Interviewer: The target is OrfD from Brachyspira hyodysenteriae: MYLPIAEKKKQQLIAKYNIEKEIIALENVILNKPSIIETDQFYTINGHKFPIYKRSSSAIFSSNICLKDQLILFFIRCNDKVLFTDIKFEE

The starting antibody Fv, with its heavy chain (HC) and light chain (LC) each numbered sequentially, is: VH: QVQLVQSGSEVKKPGASVKVSCKASGYDFDDAIFSWVRQAPGQGLEWMGWIIVYFGEAKYGNNLQGRVTVTTDTSTATAYMEVRSLTSDDTAVYYCARDDIDDDVEDEMVWGQGTLVTVSS VL: DVVMTQSPLSLPVTLGQPASISCRSSQSLLDSNGESELNWFQQRPGQSPRRLIYKASNRASGVPDRFSGSGSGTTFTLKISRVEAEDVGIYYCMQTVQERSTFGQGTKVEIK

The two are predicted to dock like this:
């Protein structure tokens, strides 16, 4: 699940860069086995602080795609669920 | 339009339990945070707890001594609050309120109509 | 828990005149983003509460612009620029900086 504002950013990036398949692949990496990077930031819900994690497109294995760290998903975790809080794509 | 409809008033004996329902309509239920607030007769508001629907994660007020449980049922879009081991001090109007999990969205907090719970011997 | 203290507890007002309600917290309400997690609620007689202000100064949707919030950290104010008859009720501040939210005692606003 994405936060509503993050879902809107996701759709904007898909329309601009045609990267939907790469986004889905990164989502699947995160959902299945997150060897993850904890940021120094928190997403707060009613005073409860969730550490924000990130994964870049360097987690997607492809010999013919040069995304490196261009696509980044940000997310929080609780009770075996993942909530995507932000998405970034840098050319 | 989001609406919250709570279950009807209840009369309970000391030592019993009460479970109040709060049925939501008009928005995606998984985007919700539900809060429960009570108000004893002639008194101020007391926060009881909240639940993040998507995570099933709940927090409670310190003065409730583990007697309160909040839950949700996504299939019926209903939030629940249960108070166990009732005493006369638990006589109050119980409110549910819904907020969005995304704090960047403008506040559209919606409140239920309240449920009077009377605890008498 | 964070203690929220309102002043005054009773506020008789004159129609058309300004009104001001204070709220103080026992601890800072600043979150990691520098915003104060302070809310103001109105409860009209016989009605459910409604949120007027969030994050100290942001007016909730549908709230008249005669209501404004100010303050930061530990001291906050709700102002009504011109009191109307429908503004009668009890006003509460509430903090959401910690997991266990707490309300102030309430301020009863009445027409003189």
């Amino acid at each position: 699940m994405y936060l509503p504002i993050a879902e809107k950013k996701k759709q904007q990036l898909i329309a601009k860069y045609n990267i939907e398949k790469e986004i889905i692949a990164l989502e699947n990496v995160i959902l299945n086995k997150p060897s993850i990077i904890e940021t120094d930031q928190f997403y707060t819900i009613n005073g409860h602080k969730f550490p924000i994690y990130k994964r870049s497109s360097s987690a997607i294995f492809s010999s013919n795609i040069c995304l490196k760290d261009q696509l980044i998903l940000f997310f929080i975790r609780c009770n075996d669920k993942v909530l995507f809080t932000d998405i970034k794509f840098e050319e | 339009q989001v609406q919250l409809v709570q279950s009807g008033s209840e009369v309970k004996k000391p030592g019993a339990s009460v479970k109040v329902s709060c049925k939501a309509s008009g928005y995606d239920f998984d985007d919700a945070i539900f809060s429960w607030v009570r108000q004893a007769p002639g008194q101020g508001l007391e926060w009881m707890g909240w639940i993040i629907v998507y995570f099933g994660e709940a927090k409670y007020g310190n003065n409730l001594q583990g007697r309160v449980t909040v839950t949700t049922d996504t299939s019926t879009a209903t939030a629940y609050m249960e108070v166990r081991s009732l005493t006369s001090d638990d006589t109050a109007v119980y409110y549910c309120a819904r907020d969005d999990i995304d704090d960047d969205v403008e506040d559209e907090m919606v409140w239920g109509q309240g449920t009077l719970v009377t605890v008498s011997s | 828990d964070v203690v929220m203290t309102q002043s005054p507890l009773s506020l008789p007002v004159t129609l058309g005149q300004p009104a001001s309600i204070s709220c103080r917290s026992s601890q800072s309400l600043l979150d990691s983003n520098g915003e104060s997690e302070l809310n103001w609620f109105q409860q009209r007689p016989g009605q459910s509460p409604r949120r007027l202000i969030y994050k100290a100064s942001n007016r909730a949707s549908g709230v008249p612009d005669r209501f404004s919030g100010s303050g930061s950290g530990t001291t906050f104010t709700l102002k009504i620029s011109r009191v109307e008859a429908e503004d009668v009720g009890i006003y509460y501040c509430m903090q959401t900086v910690q997991e266990r939210s707490t309300f102030g005692q309430g301020t009863k606003v009445e027409i003189k």

Designer: All structures and outcomes discussed here are predictions from a structural model, plausible but never measured.

Interviewer: The first step pairs HC D31->F with HC F55->Y. What happens?

Designer: The calculation strongly disfavors it. In the starting design, HC F55 of CDR-H2 rests against the target's F50, I76, C78, K81 and L83, with its backbone hydrogen-bonded to N79, while HC D31 only grazes M1 and P4. The variant has no reliable pose. A hydroxyl may be unwelcome in that largely nonpolar patch, but either mutation could be responsible.

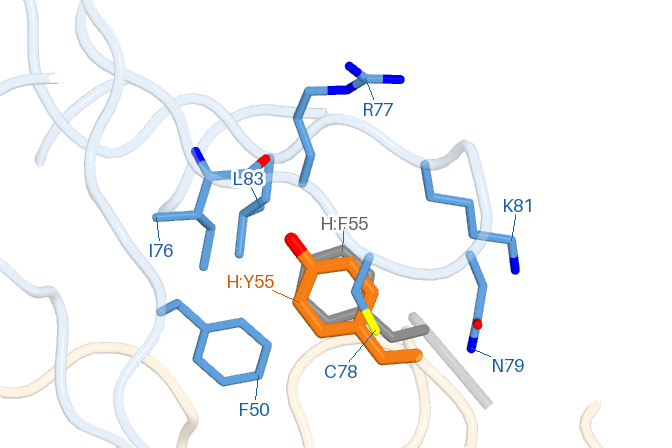
HC F55->Y near the target's F50, I76, C78 and L83, with the old side chain gray, the new one orange and target residues blue. In every panel, a dashed line is a polar contact in that particular model; some don't hold up in repeat predictions, and the text doesn't count them.

Interviewer: What about HC D102->V together with LC V97->Q?

Designer: The pair is predicted to be neutral. HC D102, in CDR-H3, lies against the target's L3, P4 and I5 and hydrogen-bonds to the I5 backbone. Valine keeps only L3 and P4. LC 97 just brushes the target's G47 either way. The baseline stays.

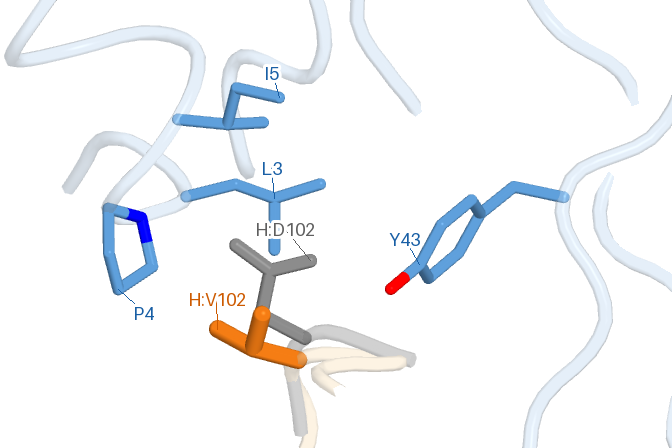
HC D102->V beside the target's L3, P4 and I5.

Interviewer: And HC F55->W alone?

Designer: Computed binding goes down sharply. The phenyl ring's packing around the target's F50, I76 and L83 gives way to a complex that cannot be placed with confidence. Tryptophan is still aromatic, so I infer that this site is particular about size and shape.

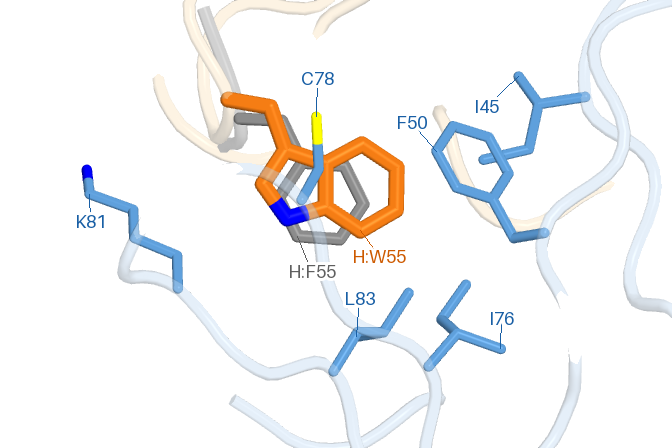
HC F55->W with the target's F50, I76, C78 and L83.

Interviewer: How does HC D102->R fare?

Designer: Computed binding stays about level. Arginine touches only the target's P4, giving up L3 and the bond to I5, and neighboring HC D103 loses its backbone hydrogen bond to the target's Y43. Since even a charge reversal is tolerated, these contacts seem dispensable.

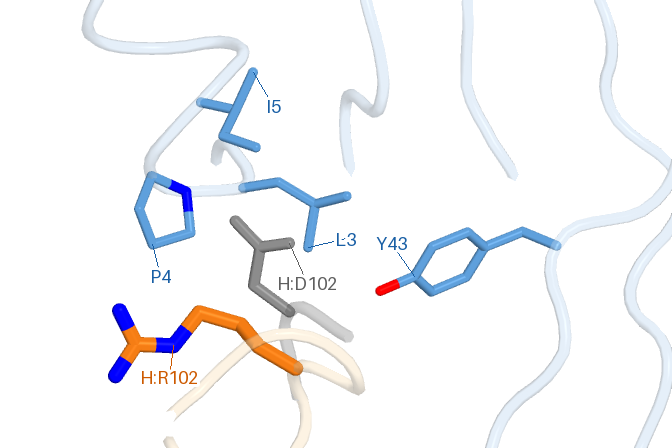
HC D102->R next to the target's L3, P4, I5 and Y43.

Interviewer: The next mutation is HC D30->K.

Designer: The calculation is indifferent to it. The CDR-H1 aspartate hardly reaches the target's M1, whereas the longer lysine lies against it. A contact with the end of a chain, which is often mobile, may be worth little.

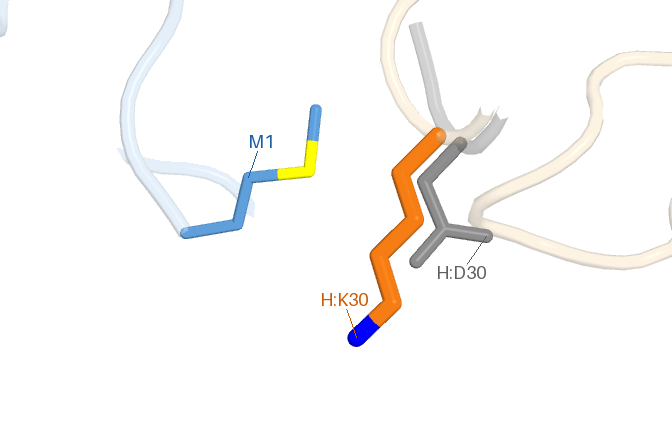
HC D30->K and the target's M1.

Interviewer: What does HC Y54->G do?

Designer: The modelled interaction gets much weaker. This CDR-H2 tyrosine lies against the target's M1, K81 and L83, and hydrogen-bonds to the V82 backbone, while its own backbone bonds to K81. With glycine, no dependable pose emerges. Removing the ring probably costs both packing and loop rigidity.

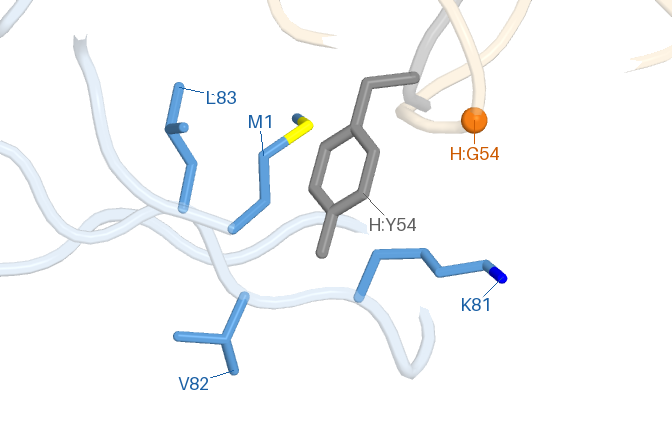
HC Y54->G among the target's M1, K81, V82 and L83.

Interviewer: On the light chain, how about LC E99->V?

Designer: It is predicted to be neutral. The CDR-L3 glutamate touches the target's H48 and hydrogen-bonds to it. Valine cannot make that bond, but sits against G47 and H48. Either the packing compensates or the bond contributes little.

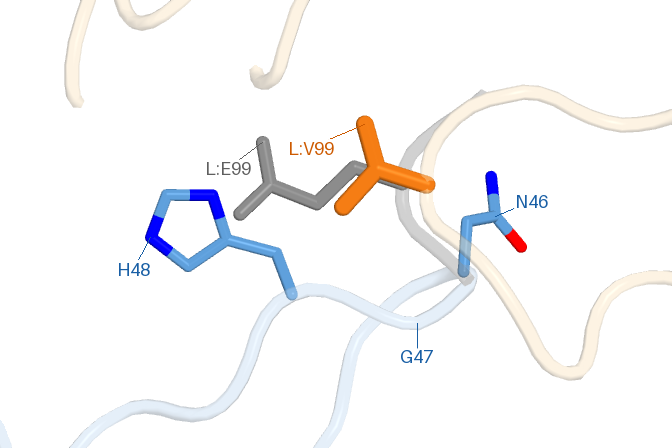
LC E99->V by the target's N46, G47 and H48.

Interviewer: Suppose HC D30->W comes with HC F55->Q.

Designer: That is predicted to be highly deleterious. HC D30 has only a glancing contact with the target's M1 to lose, while HC F55 covers the patch around F50 and I76. The variant yields no trustworthy pose. I suspect the polar glutamine on a nonpolar surface, though the tryptophan cannot be cleared.

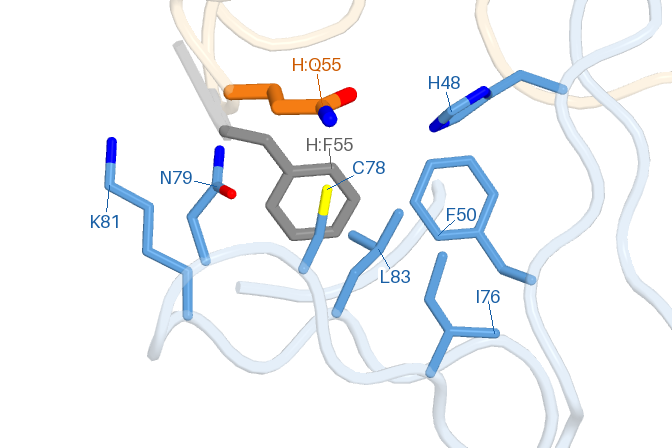
HC F55->Q facing the target's F50, I76, C78 and L83.

Interviewer: And HC K59->Q?

Designer: The modelled interaction hardly changes. The CDR-H2 lysine leans on the target's H48, and the shorter, uncharged glutamine only skims it. That contact appears to matter little.

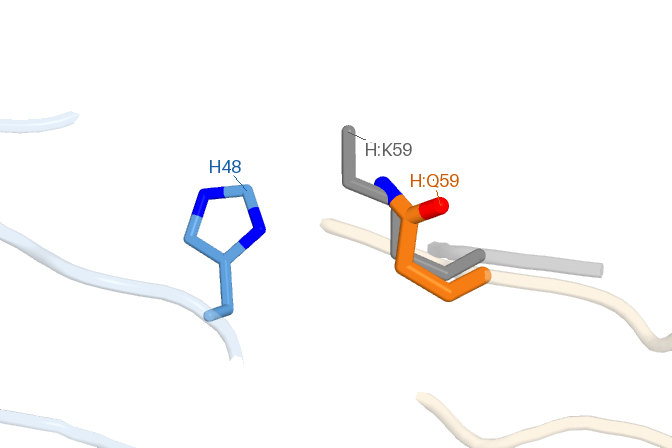
HC K59->Q alongside the target's H48.

Interviewer: What comes of HC D31->T with HC F55->M?

Designer: Computed binding goes down. Methionine keeps the target's F50, I76 and C78 and the backbone bond to N79, and adds R77, but loses K81 and L83. Threonine still grazes M1 but not P4, and HC Y54 gains a hydrogen bond to the M1 backbone. A flexible nonpolar chain may only partly replace the ring, although this step doesn't separate the mutations.

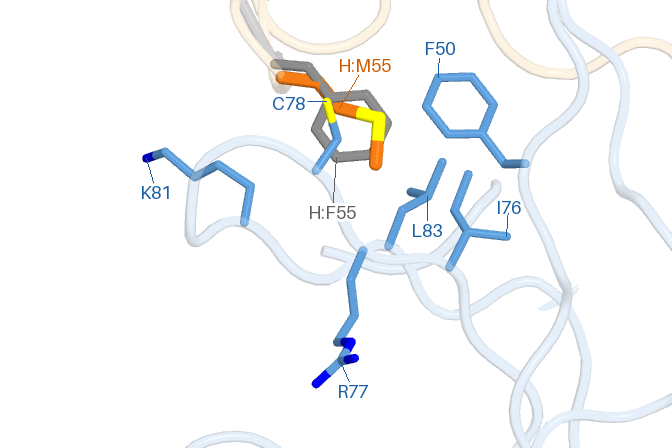
HC F55->M with the target's F50, I76, R77 and C78.

Interviewer: Now take LC T96->D and LC V97->F.

Designer: Together they are neither favored nor disfavored by the calculation. LC T96 has a backbone-to-backbone hydrogen bond with the target's G47, while aspartate only brushes N46 and G47. At LC 97, phenylalanine stays as marginal to G47 as valine. The starting design remains the baseline.

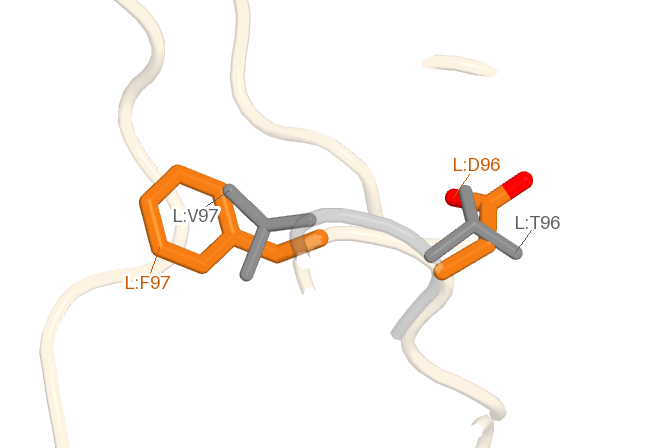
LC T96->D and LC V97->F, with no target residue near enough to be drawn.

Interviewer: What is the outcome of HC E57->F?

Designer: The modelled interaction gets stronger. This CDR-H2 glutamate touches the target's C78 and hydrogen-bonds to N79. Phenylalanine gives up the bond, keeps C78 and reaches H48 and F50. It plausibly extends the nonpolar contact that HC F55 makes with F50 and C78, which seems worth more than the polar bond. This design becomes the baseline.

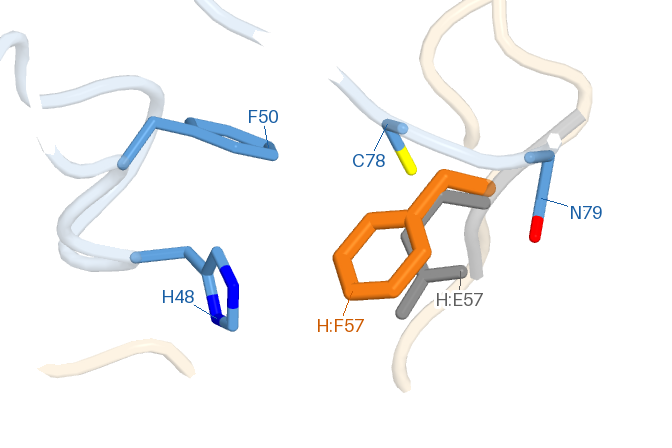
HC E57->F with the target's H48, F50, C78 and N79.

Interviewer: From there, what does LC E99->Y do?

Designer: Computed binding is essentially unchanged. Tyrosine rests on the target's H48 without the glutamate's hydrogen bond. As with valine, no particular chemistry seems required here, and the glutamate stays.

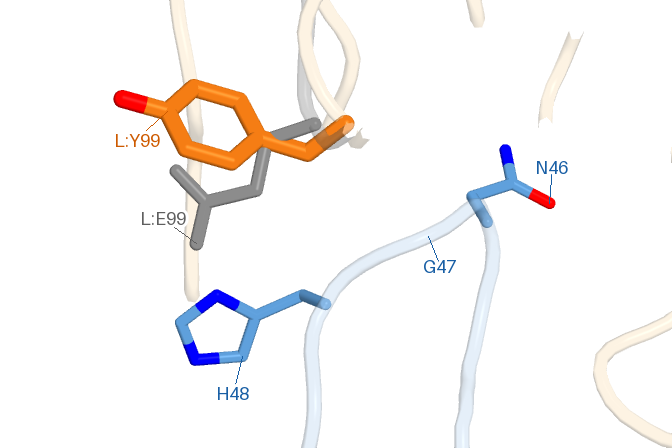
LC E99->Y near the target's N46, G47 and H48.

Interviewer: How about HC V105->L plus LC S101->H?

Designer: The calculation favors the pair. In CDR-H3, leucine sits against the target's P4, as valine does. In CDR-L3, serine has no lasting contact, whereas histidine reaches the target's N46 and hydrogen-bonds to its backbone. That new contact is a tempting explanation, but neither mutation is tested alone. Both enter the baseline.

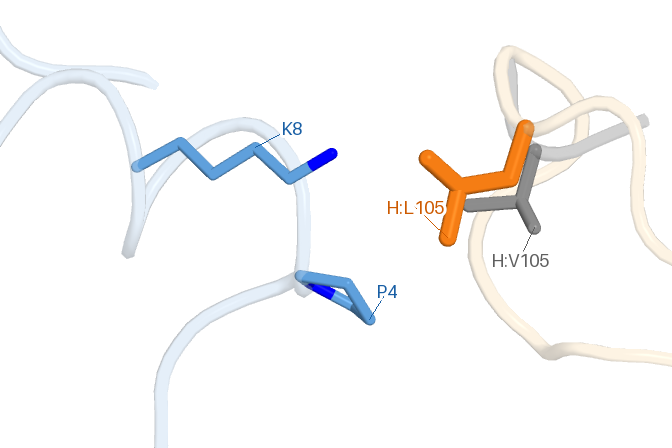
HC V105->L beside the target's P4 and K8.

Interviewer: Next come HC Y54->D and HC G56->Q.

Designer: They are predicted to be deleterious. Aspartate retains only the target's M1, losing the tyrosine's packing on K81, V82 and L83 and its hydrogen bonds. HC 56 just grazes N79 before and after. Farther off, HC D102 loses its bond to the target's I5, and HC L105 leaves P4. The missing ring is the likelier cause, given the result with glycine at HC 54, but glutamine may contribute.

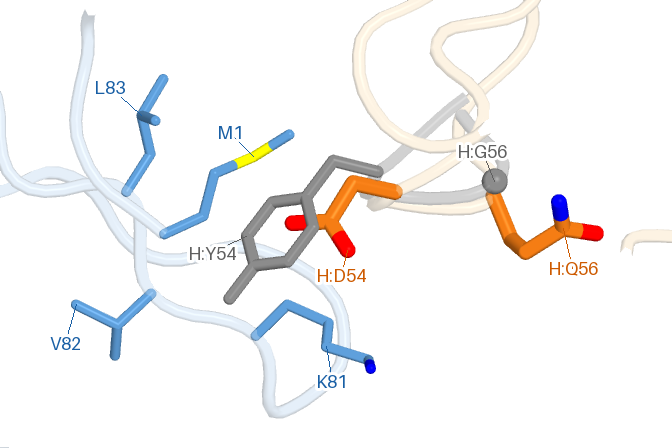
HC Y54->D and HC G56->Q with the target's M1, K81, V82 and L83.

Interviewer: What happens with HC F57->N?

Designer: The modelled interaction gets weaker. Asparagine keeps the target's C78 but loses H48 and F50. New contacts from HC F55 to the target's R77 and from HC D103 to Y43 don't make up for it. Like glutamate, this polar side chain misses the surface that the ring covers, so phenylalanine stays.

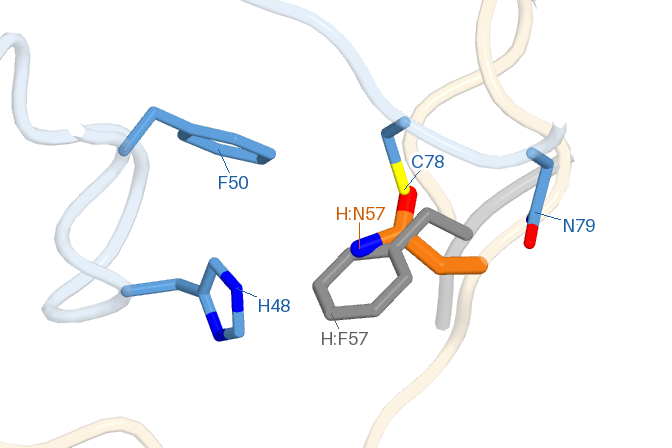
HC F57->N near the target's H48, F50, C78 and N79.

Interviewer: And HC G56->E combined with HC D103->E?

Designer: Computed binding holds steady. Where glycine only skims the target's N79, glutamate forms a salt bridge with K81. HC 103 stays in faint contact with the target's Y43 and now brushes T44 too. Surface salt bridges often gain little because both charges must shed water, which may apply here. Neither mutation is kept.

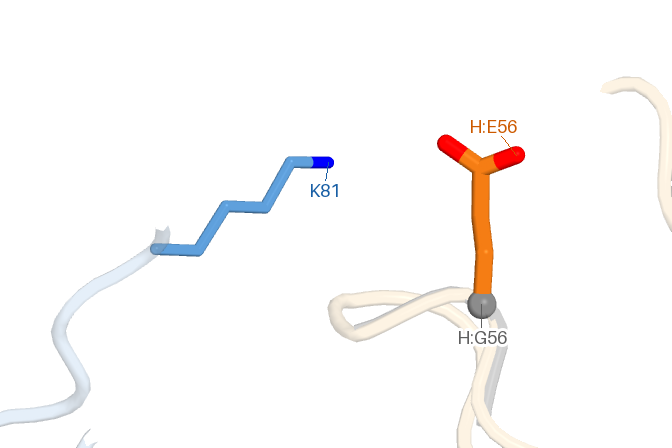
HC G56->E and the target's K81.

Interviewer: What about HC D31->T with LC T96->V?

Designer: The predicted effect is neutral. HC 31 grazes the target's M1 and P4 with either side chain. LC T96, which in this baseline only brushes the target's N46 and G47, does the same as valine. The tolerance of HC D31->T suggests that methionine at HC 55 caused the earlier decline, though the backgrounds differ.

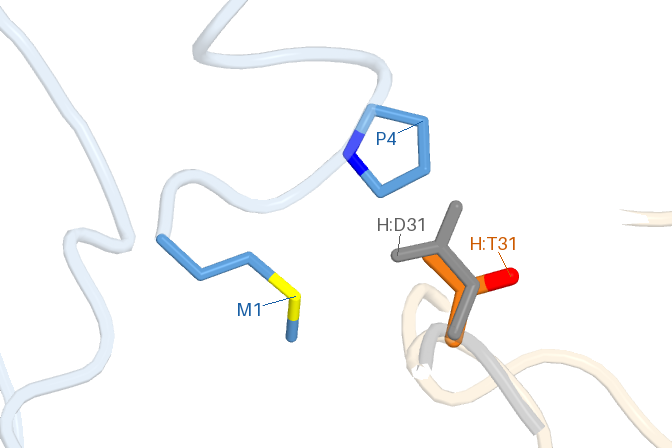
HC D31->T by the target's M1 and P4.

Interviewer: Which design comes out best overall?

Designer: The one carrying HC E57->F, HC V105->L and LC S101->H. Its computed binding is far above that of the start, and its predicted interface is moderately confident.

Its sequence is: VH: QVQLVQSGSEVKKPGASVKVSCKASGYDFDDAIFSWVRQAPGQGLEWMGWIIVYFGFAKYGNNLQGRVTVTTDTSTATAYMEVRSLTSDDTAVYYCARDDIDDDLEDEMVWGQGTLVTVSS VL: DVVMTQSPLSLPVTLGQPASISCRSSQSLLDSNGESELNWFQQRPGQSPRRLIYKASNRASGVPDRFSGSGSGTTFTLKISRVEAEDVGIYYCMQTVQERHTFGQGTKVEIK

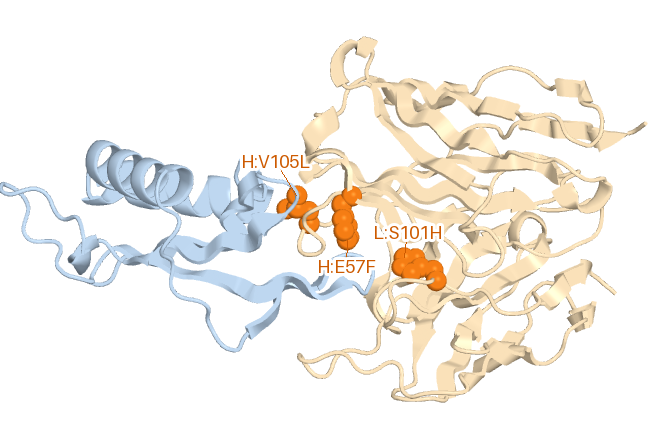
The whole final complex, with the target pale blue, the binder pale orange and the side chains that differ from the start as orange spheres.

Interviewer: So what does this target want from a binder?

Designer: The predictions favor aromatic side chains in CDR-H2, set against the target's strands. HC Y54 combines packing on K81, V82 and L83 with hydrogen bonds. HC F55 covers the patch around F50, I76 and C78, and HC F57 extends that cover to H48. Leucine at HC 105 and histidine at LC 101, contacting the target's P4 and N46 respectively, are favored as a pair. HC I33, W50, I52 and I101 add packing around the target's I45 and N46, but are never varied, so their preferences are unknown.

The calculation argues against small replacements at HC 54, polar ones such as glutamate or asparagine at HC 57, and departures from phenylalanine at HC 55, where every variant tried fares worse, though only tryptophan is tested alone. HC 59, HC 102 and LC 96, 97 and 99 tolerate the changes tried without predicted gain. Here, well-fitted rings on the nonpolar patch appear to count for more than an extra charge pair at its edge.